Biochemist: What surface of the target does the binder cover?

Structural biologist: Two helical stretches and neighboring loops of a bacterial VOC family protein, a patch rich in charged and polar side chains. The binder is a nanobody.

Biochemist: The target sequence is: MAVKPIPEGYPQVSPYLIVPDVPRLIDFLTQAFGATEIQRHEDSAGAVAHAEVRIGDSVIMMGGTTDQWPPFPGAVYVYVEDVDAAYRRALETGATSLNEPADQFYGDRCAGVKDTNGNMWFIGTRIEDLSKEEMARRNKVEMEKRAQAAAKAAPPAT

The starting nanobody, numbered sequentially rather than by an antibody scheme, is: QVQLQESGGGLVQPGGSLRLSCAASGSTSSILFFGWYRQAPGKQREQVATIFRSGSTRYADSVKGRFTISRDNAKNTVYLQMNSLKPEDTAVYYCNAAYNDSEGKLYDSWGQGTQVTVSS

Structure prediction before any mutation:
């Protein structure tokens, strides 16, 4: 039987997170997103050197920090059926809030959390499908609003 | 489908101890983690403790060092050992289990609750 270059059950692209506390990251992903463990590999000292979890159709890979592999906080966007529930569960694991759930101009209800390893998780539920034209129009309005807000916050010229 | 049944609540004096139990039945192999929550009258339900499949645990700051969550996988039972109880621990305590369905959607099951009253 021929070897499959892209293994069955793996997407072509998977995030790889390098963190100081792999077991804590697995617990966060389990509680927030219902992640299930695929693999776990320990080094000779019993620390988790590599692990993989499944979230829906996706895989998150992770490894522990070493002198060669320092921590490198990542940012991941995760679509879920209920962003309010996922956000609540994420906070219950000890994650801190970046943004409370709110409807965004681009048609997602979105929240943000930072896990205890320092990774940022943007959590979204698609609540509105937008045409390319409507998205462009809303984006233009949003950028003008942000430009006005930035102008008001700027210190006075001396 | 997961069903949960709590037991072990009651009336206890300040400084006393209680051990709560939560027996799980049904599709227990699909459970990802268990938790204990509590709700005092007029308050929102709050997290108390969580135990994951890996055996790692997490506690609310208000109970750290006094409460211990543990599990017996052979009996599908989760315990909350509550020591050094205070009047502010008075609440209905709920067992929670989280599990995936066949499509990967995360669900919660809740027990009916067991009353813990700490009073002299």
């Amino acid at each position: 039987m021929a070897v499959k270059p892209i293994p069955e059950g793996y997407p072509q692209v998977s995030p790889y997170l390098i963190v100081p506390d792999v077991p804590r990251l697995i617990d966060f992903l389990t509680q927030a997103f219902g992640a299930t463990e695929i693999q776990r590999h320990e080094d000779s000292a019993g620390a988790v050197a590599h692990a993989e979890v499944r979230i829906g159709d996706s895989v998150i890979m992770m490894g522990g920090t070493t002198d060669q592999w320092p921590p490198f906080p990542g940012a991941v966007y995760v679509y879920v059926e209920d962003v309010d529930a996922a956000y609540r569960r994420a906070l219950e694991t000890g994650a801190t809030s970046l943004n409370e759930p709110a409807d965004q101009f681009y048609g997602d209800r979105c929240a943000g959390v930072k896990d205890t390893n320092g990774n940022m998780w943007f959590i979204g539920t698609r609540i509105e499908d937008l045409s390319k034209e409507e998205m462009a129009r809303r984006n233009k309005v949003e950028m003008e609003k942000r430009a006005q807000a930035a102008a008001k916050a700027a210190p006075p010229a001396t | 489908q997961v069903q949960l049944q709590e037991s072990g609540g009651g009336l206890v004096q300040p400084g006393g101890s209680l051990r709560l139990s939560c027996a799980a039945s049904g599709s227990t192999s699909s459970i990802l983690f268990f938790g204990w929550y509590r709700q005092a009258p007029g308050k929102q339900r709050e997290q108390v403790a969580t135990i994951f499949r890996s055996g790692s645990t997490r506690y609310a700051d208000s109970v750290k060092g006094r409460f211990t969550i543990s599990r017996d996988n052979a009996k599908n039972t989760v315990y909350l050992q509550m020591n050094s109880l205070k009047p502010e621990d008075t609440a209905v305590y709920y067992c929670n289990a989280a599990y995936n369905d066949s499509e990967g959607k995360l669900y919660d099951s809740w027990g009916q609750g067991t009353q813990v009253t700490v009073s002299s």

How do we know what a mutation does?

Structural biologist: Every structure and binding outcome here is computed, not measured. Each mutant is built on the best design so far, the working design, and compared with it.

Biochemist: What does tyrosine in place of Arg58, in CDR2, do?

Structural biologist: Predicted binding is about the same. Arginine hydrogen-bonds to the backbone of the target's Thr93 but sits near the like-charged Arg24. Tyrosine gives up both the bond and the repulsion, resting against Glu92 and Thr93, so loss and gain may cancel. Arg58 stays.

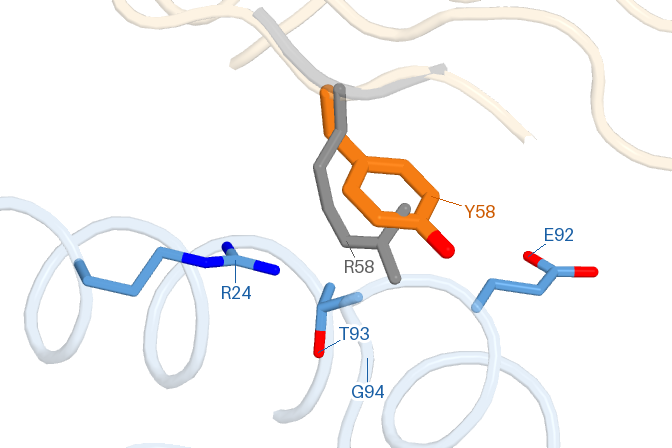
Tyrosine in place of Arg58 near the target's Arg24, Glu92 and Thr93, with the old side chain gray, the new one orange and target residues blue. Here and below, any dashes link polar atoms that lie close in one sampled model; only those that persist from model to model count as bonds in the text.

Biochemist: And tyrosine in place of Leu32, in CDR1?

Structural biologist: That mutant ranks far lower. Leucine lies against the target's Thr30 and Gly34, whereas with tyrosine the complex cannot be modeled reliably. The larger ring may not fit so close to the target's backbone.

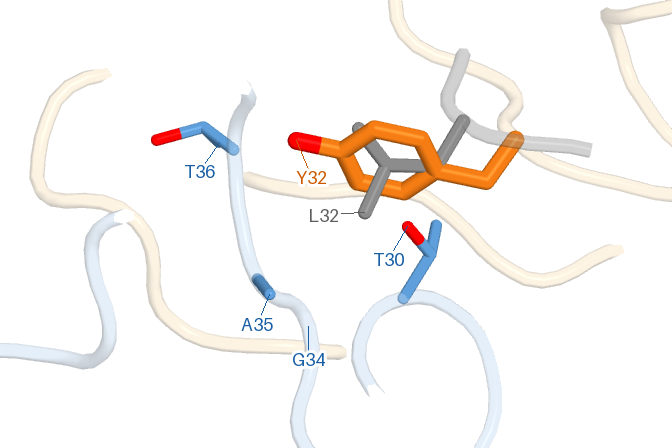
Tyrosine in place of Leu32, with the target's Thr30, Gly34, Ala35 and Thr36.

Biochemist: What about leucine in place of Phe52, in CDR2?

Structural biologist: The ranking is essentially unchanged. Phenylalanine covers the target's Asp27 and Gln31, and leucine covers these plus Thr30. Elsewhere, the binder's Tyr37 gains a hydrogen bond to Arg88 and its Leu106 reaches the target's Phe33, while its Leu32 leaves Thr30. An aromatic ring seems unnecessary, but the working design keeps it.

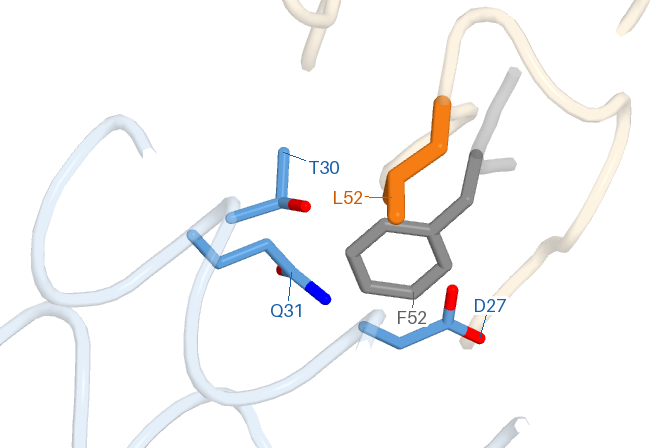
Leucine in place of Phe52, with the target's Asp27, Thr30 and Gln31.

Biochemist: Serine in place of Asn100, in CDR3?

Structural biologist: It is predicted to bind worse. Asparagine hydrogen-bonds to the backbone of the target's Gly34. Serine may be too short to do so, though its mutant has no dependable pose in which to check.

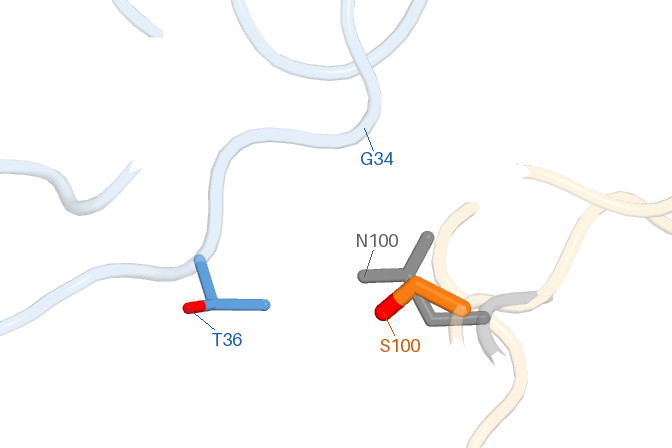
Serine in place of Asn100, with the target's Gly34 and Thr36.

Biochemist: How does arginine in place of Tyr107, also in CDR3, fare?

Structural biologist: Predicted binding is stronger. Tyrosine makes no consistent contact, while arginine forms a salt bridge with the target's Glu81, which already pairs with the binder's Lys105. More positive charge near that carboxylate probably helps. This becomes the working design.

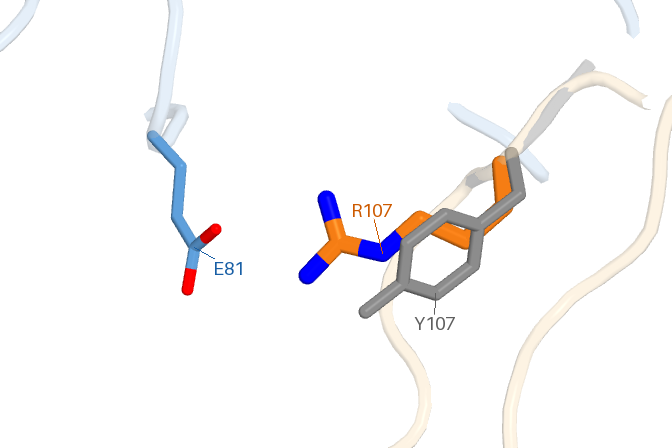
Arginine in place of Tyr107, with the target's Glu81.

Biochemist: Next door, tryptophan in place of Asp108?

Structural biologist: The mutant is predicted to bind far more weakly. Aspartate forms a salt bridge with the target's Arg89, and with tryptophan no trustworthy pose emerges. A bulky, neutral ring is presumably a poor substitute for that charge.

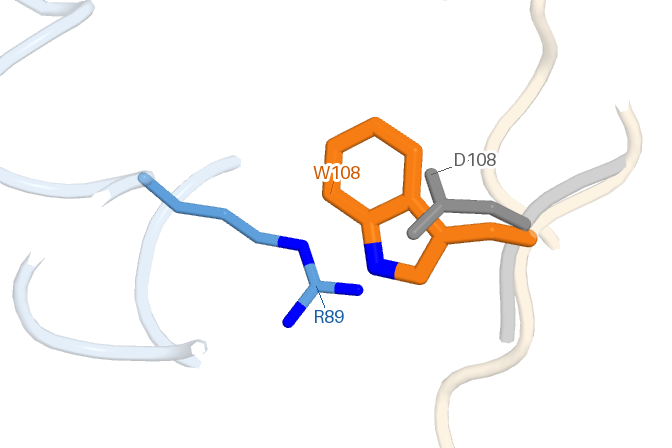
Tryptophan in place of Asp108, laid onto the earlier design's pose, with the target's Arg89.

Biochemist: And alanine in place of Ser56, in CDR2?

Structural biologist: It ranks lower. The serine hydroxyl hydrogen-bonds to the target's Asp27, which alanine only grazes. Since the side chains differ by just that hydroxyl, the bond likely matters.

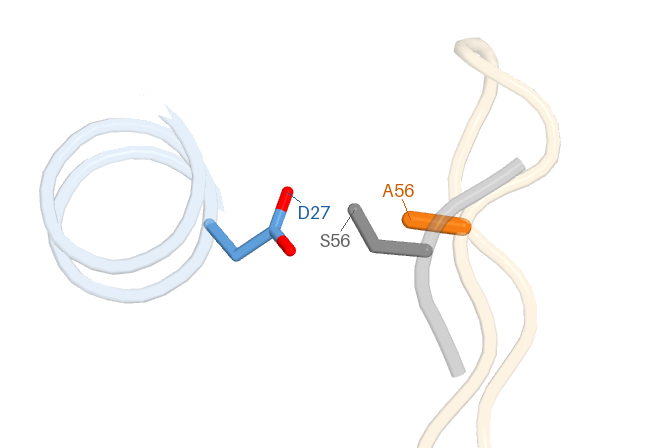
Alanine in place of Ser56, with the target's Asp27.

Biochemist: What happens with glutamate in place of Asp108?

Structural biologist: This one is predicted to bind more tightly. Aspartate pairs only with the target's Arg89. Glutamate forms salt bridges with both Arg88 and Arg89 and lies along the latter, while the binder's Tyr37 picks up a hydrogen bond to Arg88. The extra methylene apparently carries the same charge within reach of both arginines. Glu108 joins Arg107 in the working design.

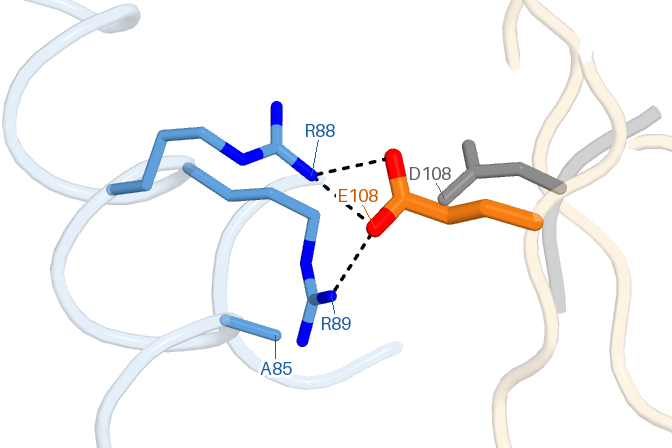
Glutamate in place of Asp108, with the target's Ala85, Arg88 and Arg89.

Biochemist: Serine in place of Phe52?

Structural biologist: Predicted binding is much weaker. In the working design the ring spans the target's Asp27, Thr30 and Gln31, but serine makes no lasting contact. The binder's Ser56 loses its bond to Asp27, and its Arg58 trades the Thr93 backbone for a salt bridge with Asp27. Its Gln47 gains a hydrogen bond to Glu92, yet the new polar contacts do not seem to replace the lost nonpolar bulk.

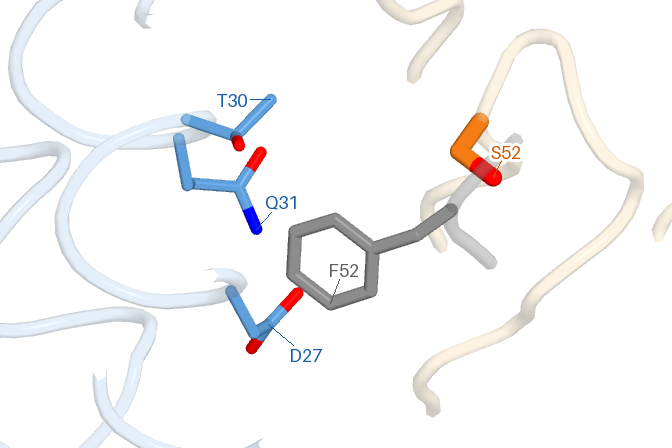
Serine in place of Phe52, with the target's Asp27, Thr30 and Gln31.

Biochemist: What about tyrosine in place of Glu108?

Structural biologist: That ranks far lower. Tyrosine still leans on the target's Arg89, but the salt bridges to Arg88 and Arg89 vanish. The binder's Tyr37 also loses Arg88, and its Leu106 loses the target's Phe33. Together with tryptophan, this suggests the position needs negative charge, and that contact alone is not enough.

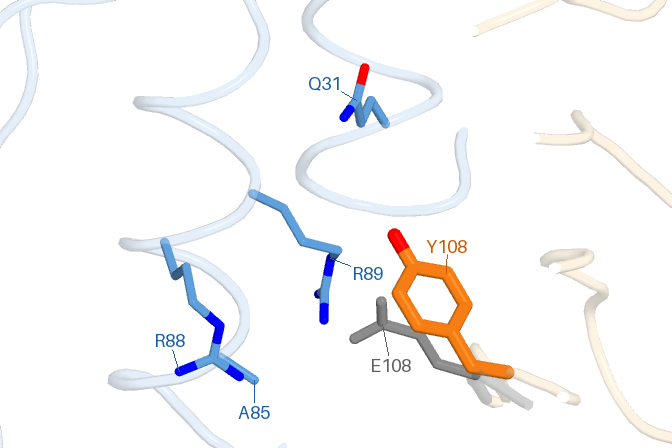
Tyrosine in place of Glu108, with the target's Gln31, Ala85, Arg88 and Arg89.

Biochemist: And asparagine in place of Phe52?

Structural biologist: It is predicted to bind much worse. Phenylalanine's cover of the target's Asp27, Thr30 and Gln31 gives way to an uncertain pose. Asparagine is near leucine in size but polar, so this spot seems to prefer a hydrophobic group. Even polar target residues offer carbon surfaces to pack against.

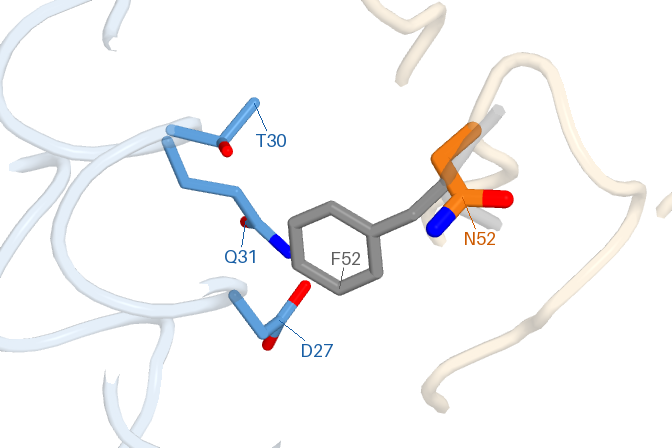
Asparagine in place of Phe52, with the target's Asp27, Thr30 and Gln31.

Biochemist: Glycine in place of Ala98, in CDR3?

Structural biologist: The mutant ranks higher, and Gly98 enters the working design. Neither residue touches the target consistently, so contacts do not explain it. Glycine might let the loop settle differently, but that is conjecture.

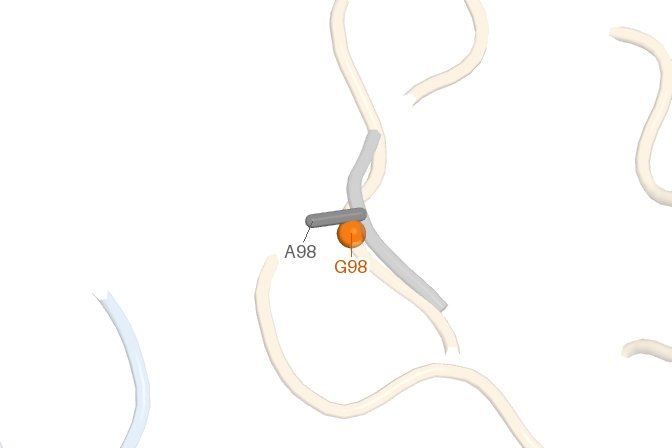
Glycine in place of Ala98, with no target residue close enough to be drawn.

Biochemist: How about asparagine in place of Leu32?

Structural biologist: Predicted binding is weaker. Leucine now rests on the target's Gly34, while asparagine sits against Thr30 instead. The binder's Arg107 regains its salt bridge with Glu81, which is absent from the working design's model, but that does not compensate. A nonpolar side chain probably suits the spot over Gly34 better.

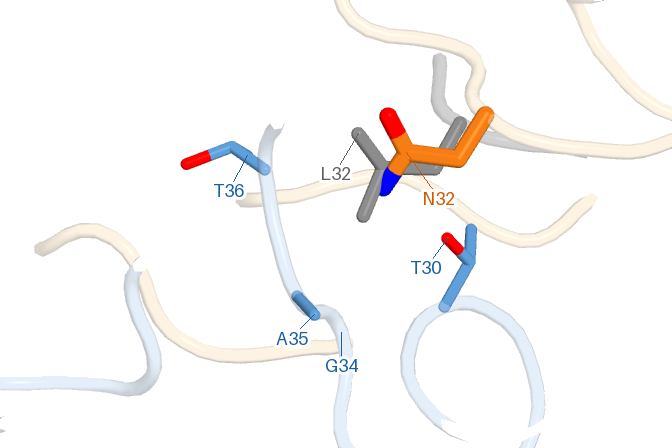
Asparagine in place of Leu32, with the target's Thr30, Gly34, Ala35 and Thr36.

Biochemist: And tyrosine in place of Leu32, on this working design?

Structural biologist: Again it is predicted to bind far worse. Leucine's contact with the target's Gly34 gives way to no reliable pose, so the CDR3 mutations have not made tyrosine acceptable here.

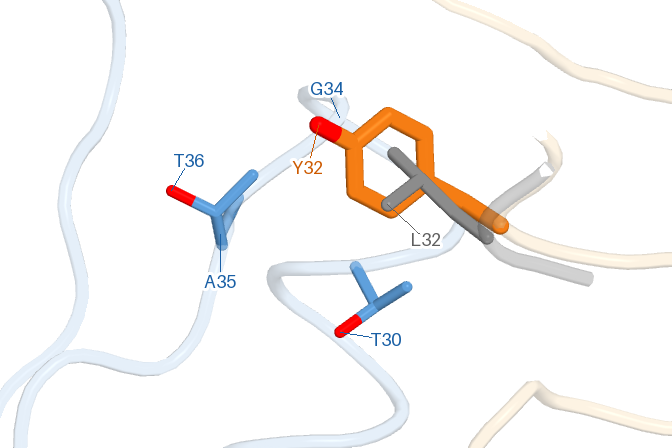
Tyrosine in place of Leu32, with the target's Thr30, Gly34, Ala35 and Thr36.

Biochemist: What does aspartate in place of Thr50, in CDR2, do?

Structural biologist: It ranks much lower. Threonine just brushes the target's Gln31, and aspartate brushes Glu92 as well. The binder's Gln47 loses its packing and backbone hydrogen bond with Glu92, perhaps because the neighboring carboxylates repel. Restored contacts from the binder's Leu32 to Thr30 and Arg107 to Glu81 do not offset this.

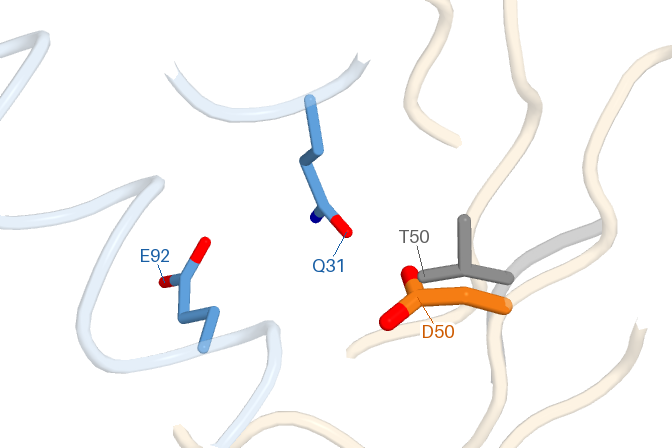
Aspartate in place of Thr50, with the target's Gln31 and Glu92.

Biochemist: Which design is best overall?

Structural biologist: The one with glycine in place of Ala98, arginine in place of Tyr107 and glutamate in place of Asp108. It ranks far higher than the start, and its interface is confidently modeled. Its sequence is: QVQLQESGGGLVQPGGSLRLSCAASGSTSSILFFGWYRQAPGKQREQVATIFRSGSTRYADSVKGRFTISRDNAKNTVYLQMNSLKPEDTAVYYCNAGYNDSEGKLRESWGQGTQVTVSS

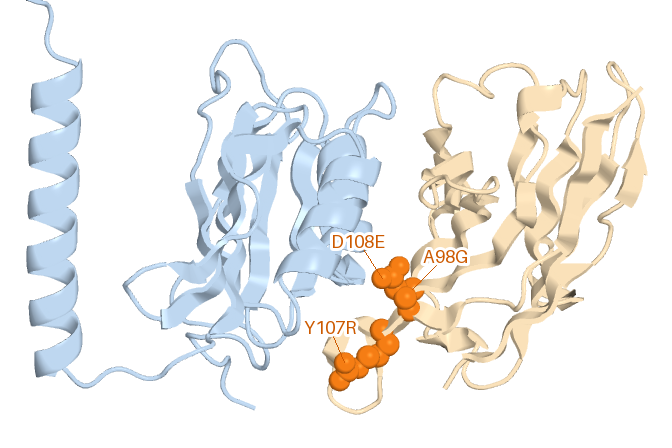
The whole final complex, target pale blue and binder pale orange, with side chains that differ from the start as orange spheres.

Biochemist: So what does this target want from a binder?

Structural biologist: The predictions favor an acid at binder position 108, preferably glutamate, facing the target's Arg88 and Arg89. They favor phenylalanine or leucine at 52 over the helix bearing Asp27, Thr30 and Gln31, and leucine at 32 over Gly34. Ser56 and Asn100 supply hydrogen bonds to Asp27 and the Gly34 backbone. Arginine at 107 is favored, though its bridge to Glu81 comes and goes, as is glycine at 98. Position 58 accepts arginine or tyrosine.

The binder's Phe33, Lys105 and Leu106 also line the interface, and its framework residues Tyr37 and Gln47 hold the target's Glu92, but none of these is tested by mutation. The predictions argue against aromatics at 108, small polar residues at 52, tyrosine or asparagine at 32, shortening Ser56 or Asn100, and aspartate at 50, near the target's Glu92.